Engineer: An exposed isoleucine sits on a helix at this site on RelE, an addiction module toxin from the Microgenomates group.

The target is: MFRISISPEAKSQLKSIKKRHQNAIKIVIDDLKENPYLGKPLGRELTGKYSYRVGIYRIIYKINKKDKTVQILTAGHRSSVYN

The starting nanobody, numbered sequentially, is: DVQLVESGGGLVQAGGSLRLSCAASGFTSSPGIMYWGRQAPGKGREWVSGISSNGRSTAYASSVKGRFTISRDNAKNTLYLQMNNLKPEDTALYYCVKVDRRSGSFGDDNNPDNYWGQGTQVTVSS

Predicted structure:
Amino acid sequence: MFRISISPEAKSQLKSIKKRHQNAIKIVIDDLKENPYLGKPLGRELTGKYSYRVGIYRIIYKINKKDKTVQILTAGHRSSVYN
Amino acid sequence: DVQLVESGGGLVQAGGSLRLSCAASGFTSSPGIMYWGRQAPGKGREWVSGISSNGRSTAYASSVKGRFTISRDNAKNTLYLQMNNLKPEDTALYYCVKVDRRSGSFGDDNNPDNYWGQGTQVTVSS
Repeated sequence: MFRISISPEAKSQLKSIKKRHQNAIKIVIDDLKENPYLGKPLGRELTGKYSYRVGIYRIIYKINKKDKTVQILTAGHRSSVYN
Repeated sequence: DVQLVESGGGLVQAGGSLRLSCAASGFTSSPGIMYWGRQAPGKGREWVSGISSNGRSTAYASSVKGRFTISRDNAKNTLYLQMNNLKPEDTALYYCVKVDRRSGSFGDDNNPDNYWGQGTQVTVSS
């Protein structure tokens, strides 16, 4: 089972989201602990990162296989997380 | 052929309880995130409760927290919603959703790539 690391940016973004969406994101993160490859691999400038959809929000993360850690990088509105 | 079939709805007096079931069949892949939604007459769809693939994490809408309990039995491919202390405002068509692994989205009631049940009616009389 993978560990979860949440960046300061992602923590701040999550606090600004309504609680029902935070709860939905927690459910997704629990699934990522067992299988971090559930998200869509990203390409081009974001190669090596993954995206998981939660309604109008996106979770962007990396997988550190050596440490068995999922690094949550951003968690925000779909229009803003790919910047 | 993927099917989700809800059951356990009905008419109940306020303060009463119901347990909904959602039987899933035809899946060839591992368990996925599932959730319950509801739609009252003339209103939009409301997300009610969700559960992680292994059942360890759950979440609830504020309107039902403390009264409803989501659970799943992955050996039976069945999702449950225990509804206690029911109120007239809980009257709705309750449907279950399984998030498609590749293209689905949790909590997006407009995503056609998720798998949707037909729903079971819950009516709470005063």

Analyst: That is target Ile27, near the acidic Asp30 and Asp31. All structures and binding effects here are computed rather than measured.

Engineer: In the binder, what about glycine 50 to tyrosine, arginine 101 to methionine and glycine 104 to serine?

Analyst: Arg101 rests on target Leu38, while the glycines graze target Ile27 and Arg53. The mutant is a poorer predicted binder, with no reliable pose. The glycine positions may lack room.

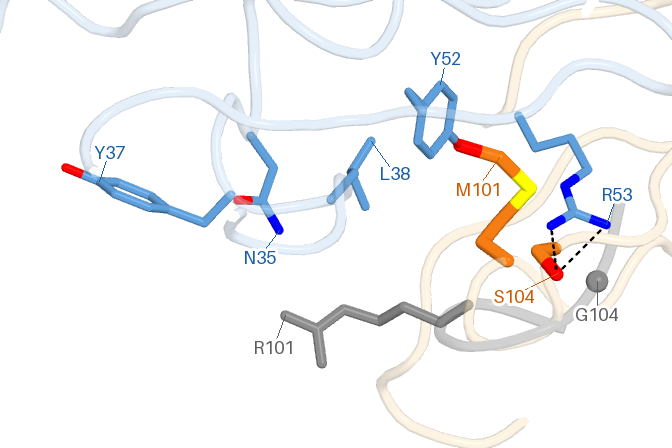
Arginine 101 to methionine and glycine 104 to serine near target Leu38 and Arg53, with old side chains gray, new ones orange and target residues blue. Here and below, any dashes link polar atoms that lie close in one sampled model; the description keeps to bonds found in a majority of the models.

Engineer: Serine 53 to aspartate, serine 105 to glycine and aspartate 108 to serine?

Analyst: Ser53 hydrogen-bonds to target Asp31, and the others touch target Arg53. The predicted loss is large and the placement uncertain. Asp31 probably repels the new aspartate.

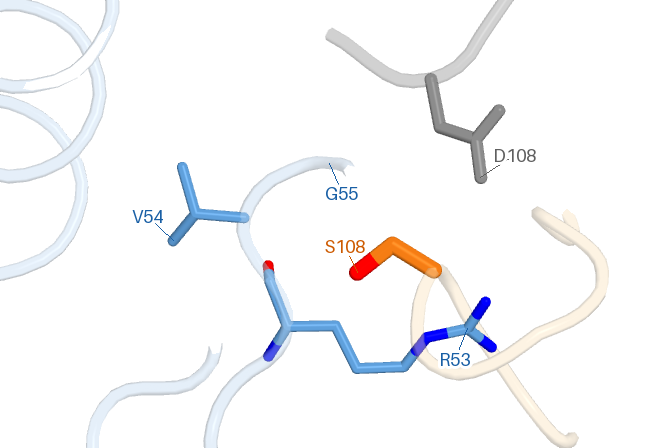
Aspartate 108 to serine, overlaid on the baseline pose near target Arg53.

Engineer: Isoleucine 33 to asparagine and alanine 59 to threonine?

Analyst: Ile33 covers target Ile27, Val28 and Asp31; Ala59 meets target Asn23 and Ile27. This is a far poorer predicted binder without a dependable pose, perhaps because asparagine suits that largely hydrophobic patch badly.

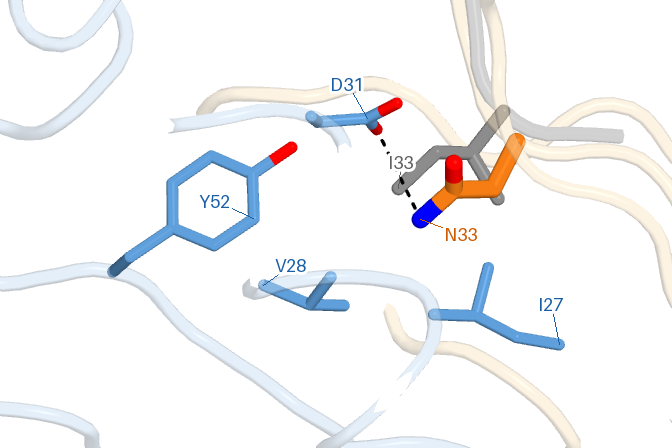
Isoleucine 33 to asparagine beside target Ile27 and Val28.

Engineer: Glycine 50 and serine 52, both to aspartate?

Analyst: Gly50 skims target Ile27, and Ser52 hydrogen-bonds to target Asp30. A large predicted loss follows. The pose is unresolved, but repulsion from the acidic helix is plausible.

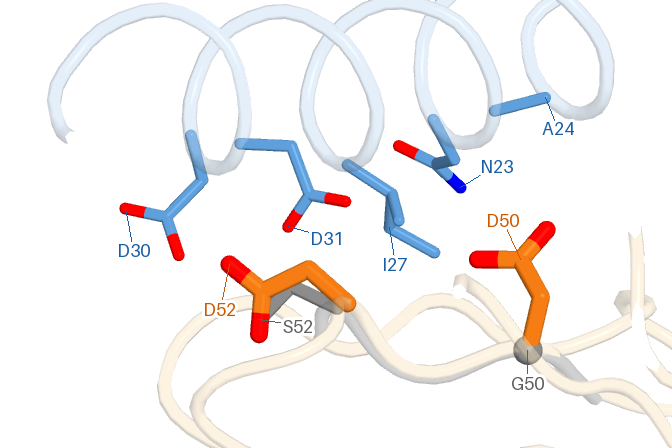
Glycine 50 and serine 52 to aspartate, overlaid on the baseline pose near target Ile27 and Asp30.

Engineer: Serine 105 to glycine and phenylalanine 106 to leucine?

Analyst: Ser105 lies against target Arg53. Phe106 covers target Ala24, Ile27 and Val28, and its backbone hydrogen-bonds to Gly55. The result is a predicted loss with no convincing pose. A looser loop or a smaller hydrophobic group could be responsible.

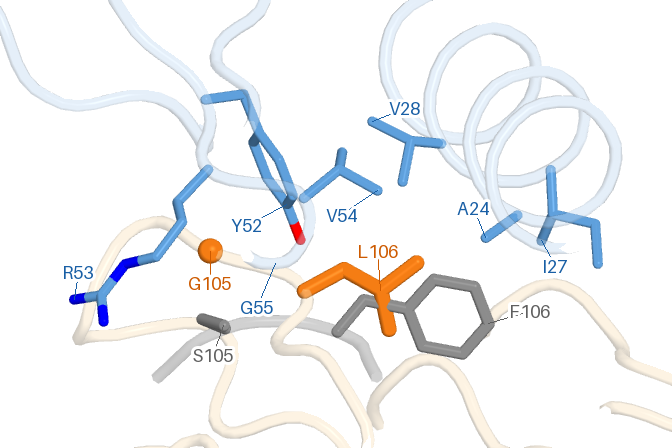
Serine 105 to glycine and phenylalanine 106 to leucine near target Val28 and Arg53.

Engineer: Alanine 59 to arginine, glycine 104 to asparagine and asparagine 111 to histidine?

Analyst: Ala59 contacts target Asn23 and Ile27; the others brush target Arg53. Predicted binding is about level, so the baseline stays. In a shifted pose, Arg59 forms a salt bridge with target Asp30 and Asn104 hydrogen-bonds to target Lys40. Binder Phe106 leaves target Ala24 and Ile27, possibly cancelling those additions.

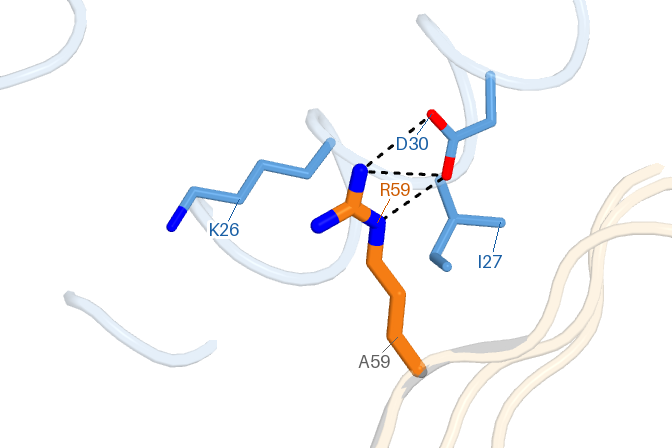
Alanine 59 to arginine near target Asp30, with the old binder overlaid on the new pose.

Engineer: Serine 52 to aspartate, asparagine 54 to glutamine and serine 105 to tyrosine?

Analyst: The originals contact target Asp30, Glu34 and Arg53, respectively. The mutant is a much poorer predicted binder and cannot be placed reliably. Acid facing acid is again a suspect.

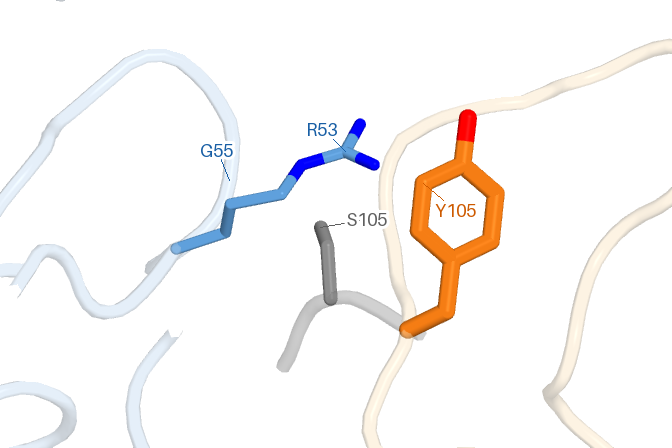
Serine 105 to tyrosine, overlaid on the baseline pose near target Arg53.

Engineer: Asparagine 54 to serine, valine 99 to leucine and glycine 107 to methionine?

Analyst: Asn54 hydrogen-bonds to target Glu34, Val99 grazes target Tyr52, and Gly107 has no stable contact. This predicted gain becomes the baseline. Met107 now lies across target Arg20, His21 and Ala24, and that packing likely outweighs the lost hydrogen bond, though no change is isolated.

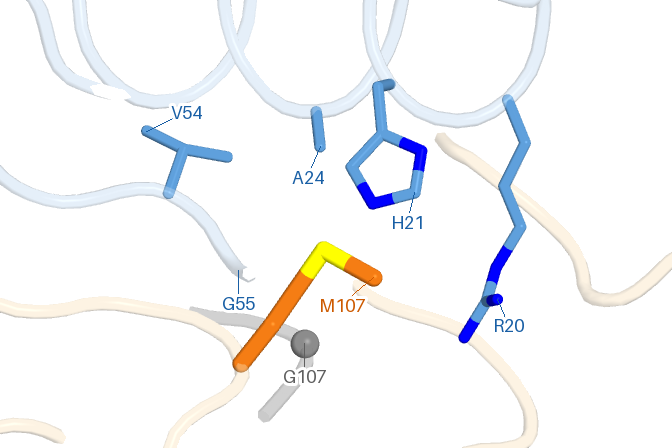
Glycine 107 to methionine beside target Arg20, His21 and Ala24.

Engineer: Isoleucine 33 to phenylalanine, isoleucine 51 to leucine and serine 103 to arginine?

Analyst: Ile33 sits on the target helix, Ile51 skims its Ile27, and Ser103 brushes target Leu38, Lys40 and Tyr52. The predicted loss is large, with no trustworthy pose. The extra bulk may not fit.

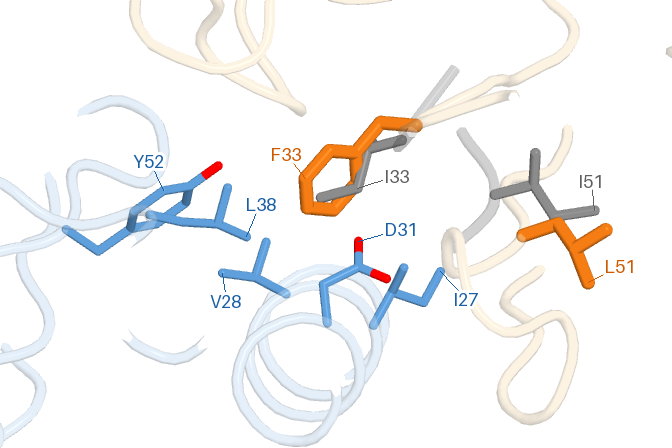
Isoleucine 33 to phenylalanine and isoleucine 51 to leucine near target Ile27.

Engineer: Glycine 32 to alanine and aspartate 113 to tyrosine?

Analyst: Gly32 just reaches target Asp31; Asp113 has no regular partner. The mutant is a better predicted binder and is carried forward. Neither new residue holds the target, so their contacts don't explain it, although binder Arg56 no longer sits near the similarly charged target Lys33.

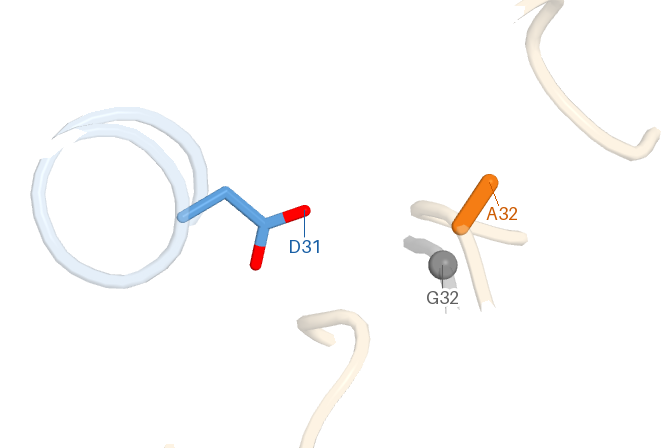
Glycine 32 to alanine near target Asp31.

Engineer: Alanine 32 to tyrosine, isoleucine 33 to lysine and serine 52 to asparagine?

Analyst: Ala32 makes no lasting contact, while Ile33 and Ser52 both meet target Ile27. A large predicted loss comes with an uncertain pose. Burying lysine's charge could be costly.

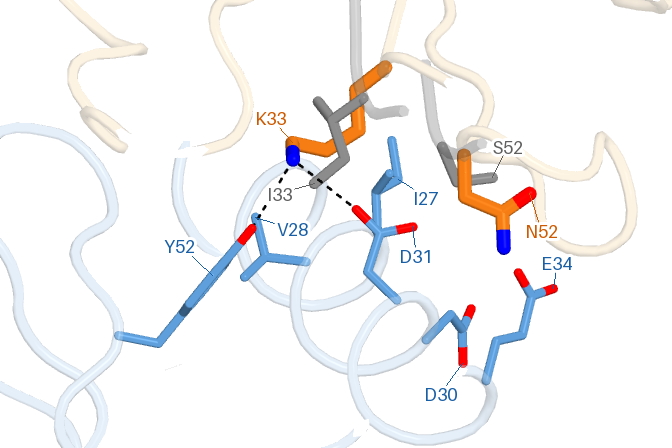
Isoleucine 33 to lysine and serine 52 to asparagine near target Ile27 and Asp30.

Engineer: Glycine 50 to valine, alanine 59 to glycine and serine 105 to asparagine?

Analyst: Gly50 grazes target Ile27, Ala59 rests on target Asn23 and Ile27, and Ser105 brushes target Tyr52 and Arg53. This is a far poorer predicted binder. Val50 presses on Ile27 while binder positions 57, 59 and 106 lose their packing there, suggesting that valine displaces its neighbours.

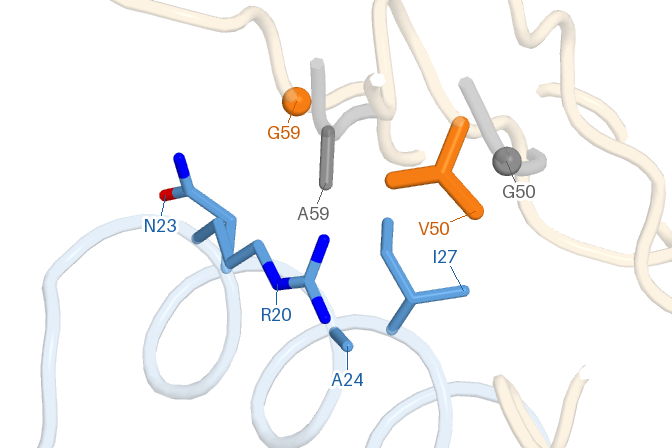
Glycine 50 to valine and alanine 59 to glycine near target Asn23 and Ile27.

Engineer: Aspartate 100 to glycine, aspartate 109 to leucine and asparagine 114 to aspartate?

Analyst: None consistently touches the target. There is a predicted gain, and the baseline takes all three. The replacements make no steady contact either, but binder Met107 settles against target Ala24, so an indirect effect on loop shape is possible.

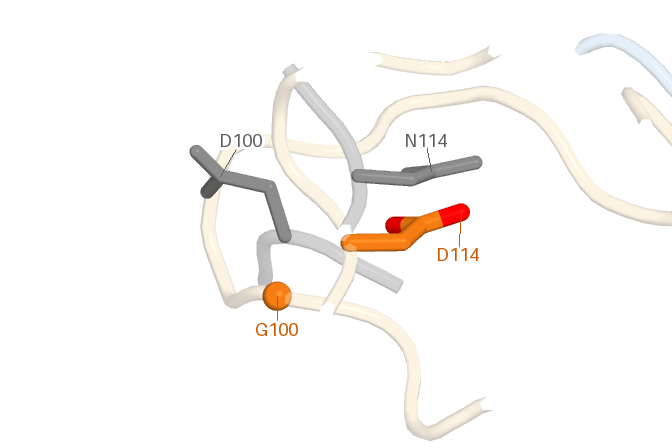
Aspartate 100 to glycine and asparagine 114 to aspartate, with no target residue close enough to draw.

Engineer: Serine 105 to threonine and methionine 107 to glycine?

Analyst: Ser105 meets target Arg53; Met107 spans target Arg20, His21 and Ala24. The predicted loss is large. Threonine keeps the Arg53 contact, whereas glycine leaves its patch bare, making the missing methionine the likelier cause.

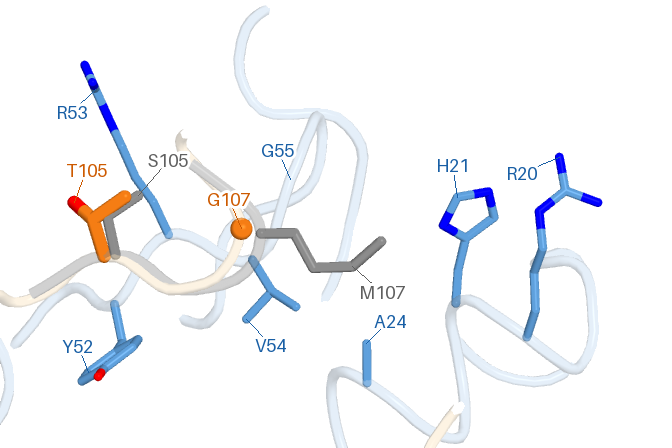
Serine 105 to threonine and methionine 107 to glycine near target His21 and Arg53.

Engineer: Serine 57 to tryptophan, threonine 58 to isoleucine and serine 105 to aspartate?

Analyst: Ser57 touches target Ile27 and hydrogen-bonds to Asp30, Thr58 skims target Asn23 and Ile27, and Ser105 meets target Arg53. The mutant is a much poorer predicted binder, despite a salt bridge from Asp105 to Arg53. Trp57 lacks serine's hydrogen bond and binder Met107 leaves target His21 and Ala24, which may cost more than the bridge adds.

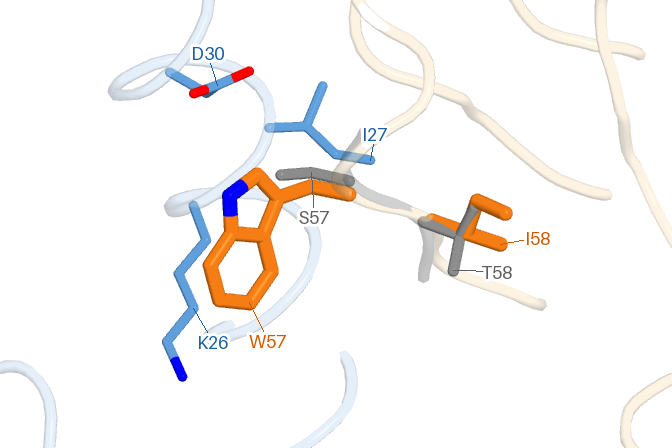
Serine 57 to tryptophan and threonine 58 to isoleucine near target Lys26, Ile27 and Asp30.

Engineer: Alanine 32 to lysine, serine 105 to tyrosine and phenylalanine 106 to threonine?

Analyst: Ala32 grazes target Asp31 and Ser105 meets target Arg53. Phe106 covers the helix and bonds to the backbone of target Arg53 and Gly55. A large predicted loss results. Thr106 only brushes Gly55, and binder Gly104 loses its backbone bond to Arg53, so the loop probably loses its anchoring.

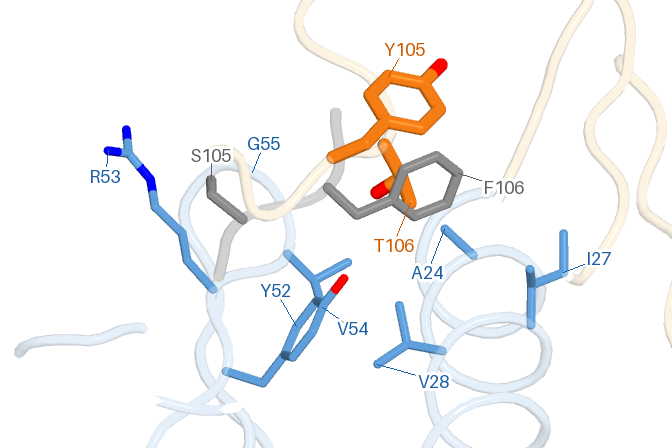
Serine 105 to tyrosine and phenylalanine 106 to threonine near target Ile27, Arg53 and Gly55.

Engineer: Which design comes out best?

Analyst: The baseline carrying Ala32, Ser54, Leu99, Gly100, Met107, Leu109, Tyr113 and Asp114 is a far better predicted binder than the start, with a confidently modelled interface.

Its sequence is: DVQLVESGGGLVQAGGSLRLSCAASGFTSSPAIMYWGRQAPGKGREWVSGISSSGRSTAYASSVKGRFTISRDNAKNTLYLQMNNLKPEDTALYYCVKLGRRSGSFMDLNNPYDYWGQGTQVTVSS

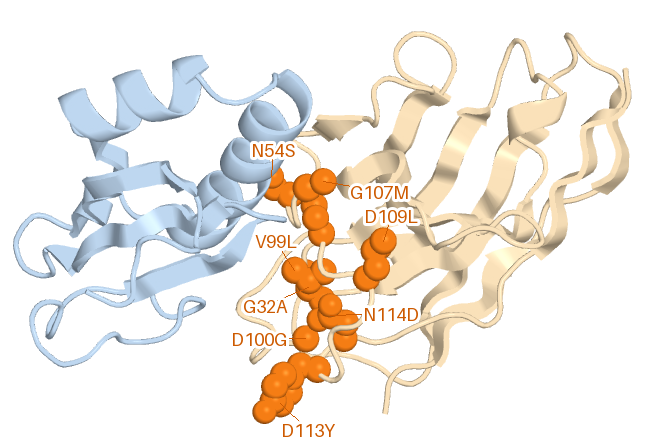
The final complex, with the target pale blue, the binder pale orange and side chains that differ from the start as orange spheres.

Engineer: What does this target want from a binder?

Analyst: The predictions favor hydrophobic cover along the helix, with binder Ile33 and Phe106 over target Ile27 and Val28, and binder Met107 over target Arg20, His21 and Ala24. They favor small, neutral hydrogen-bond donors, binder Ser52, Ser53 and Ser57, facing target Asp30 and Asp31. The backbones of binder Gly104 and Phe106 pair with the target around Arg53 and Gly55, with Ser105 packed between them.

Because the changes come in groups, single-residue lessons remain inferences. Still, the predictions argue against acids at binder positions 52 and 53, enlarging Gly50, making position 33 polar or bulkier, and shrinking Phe106 or Met107.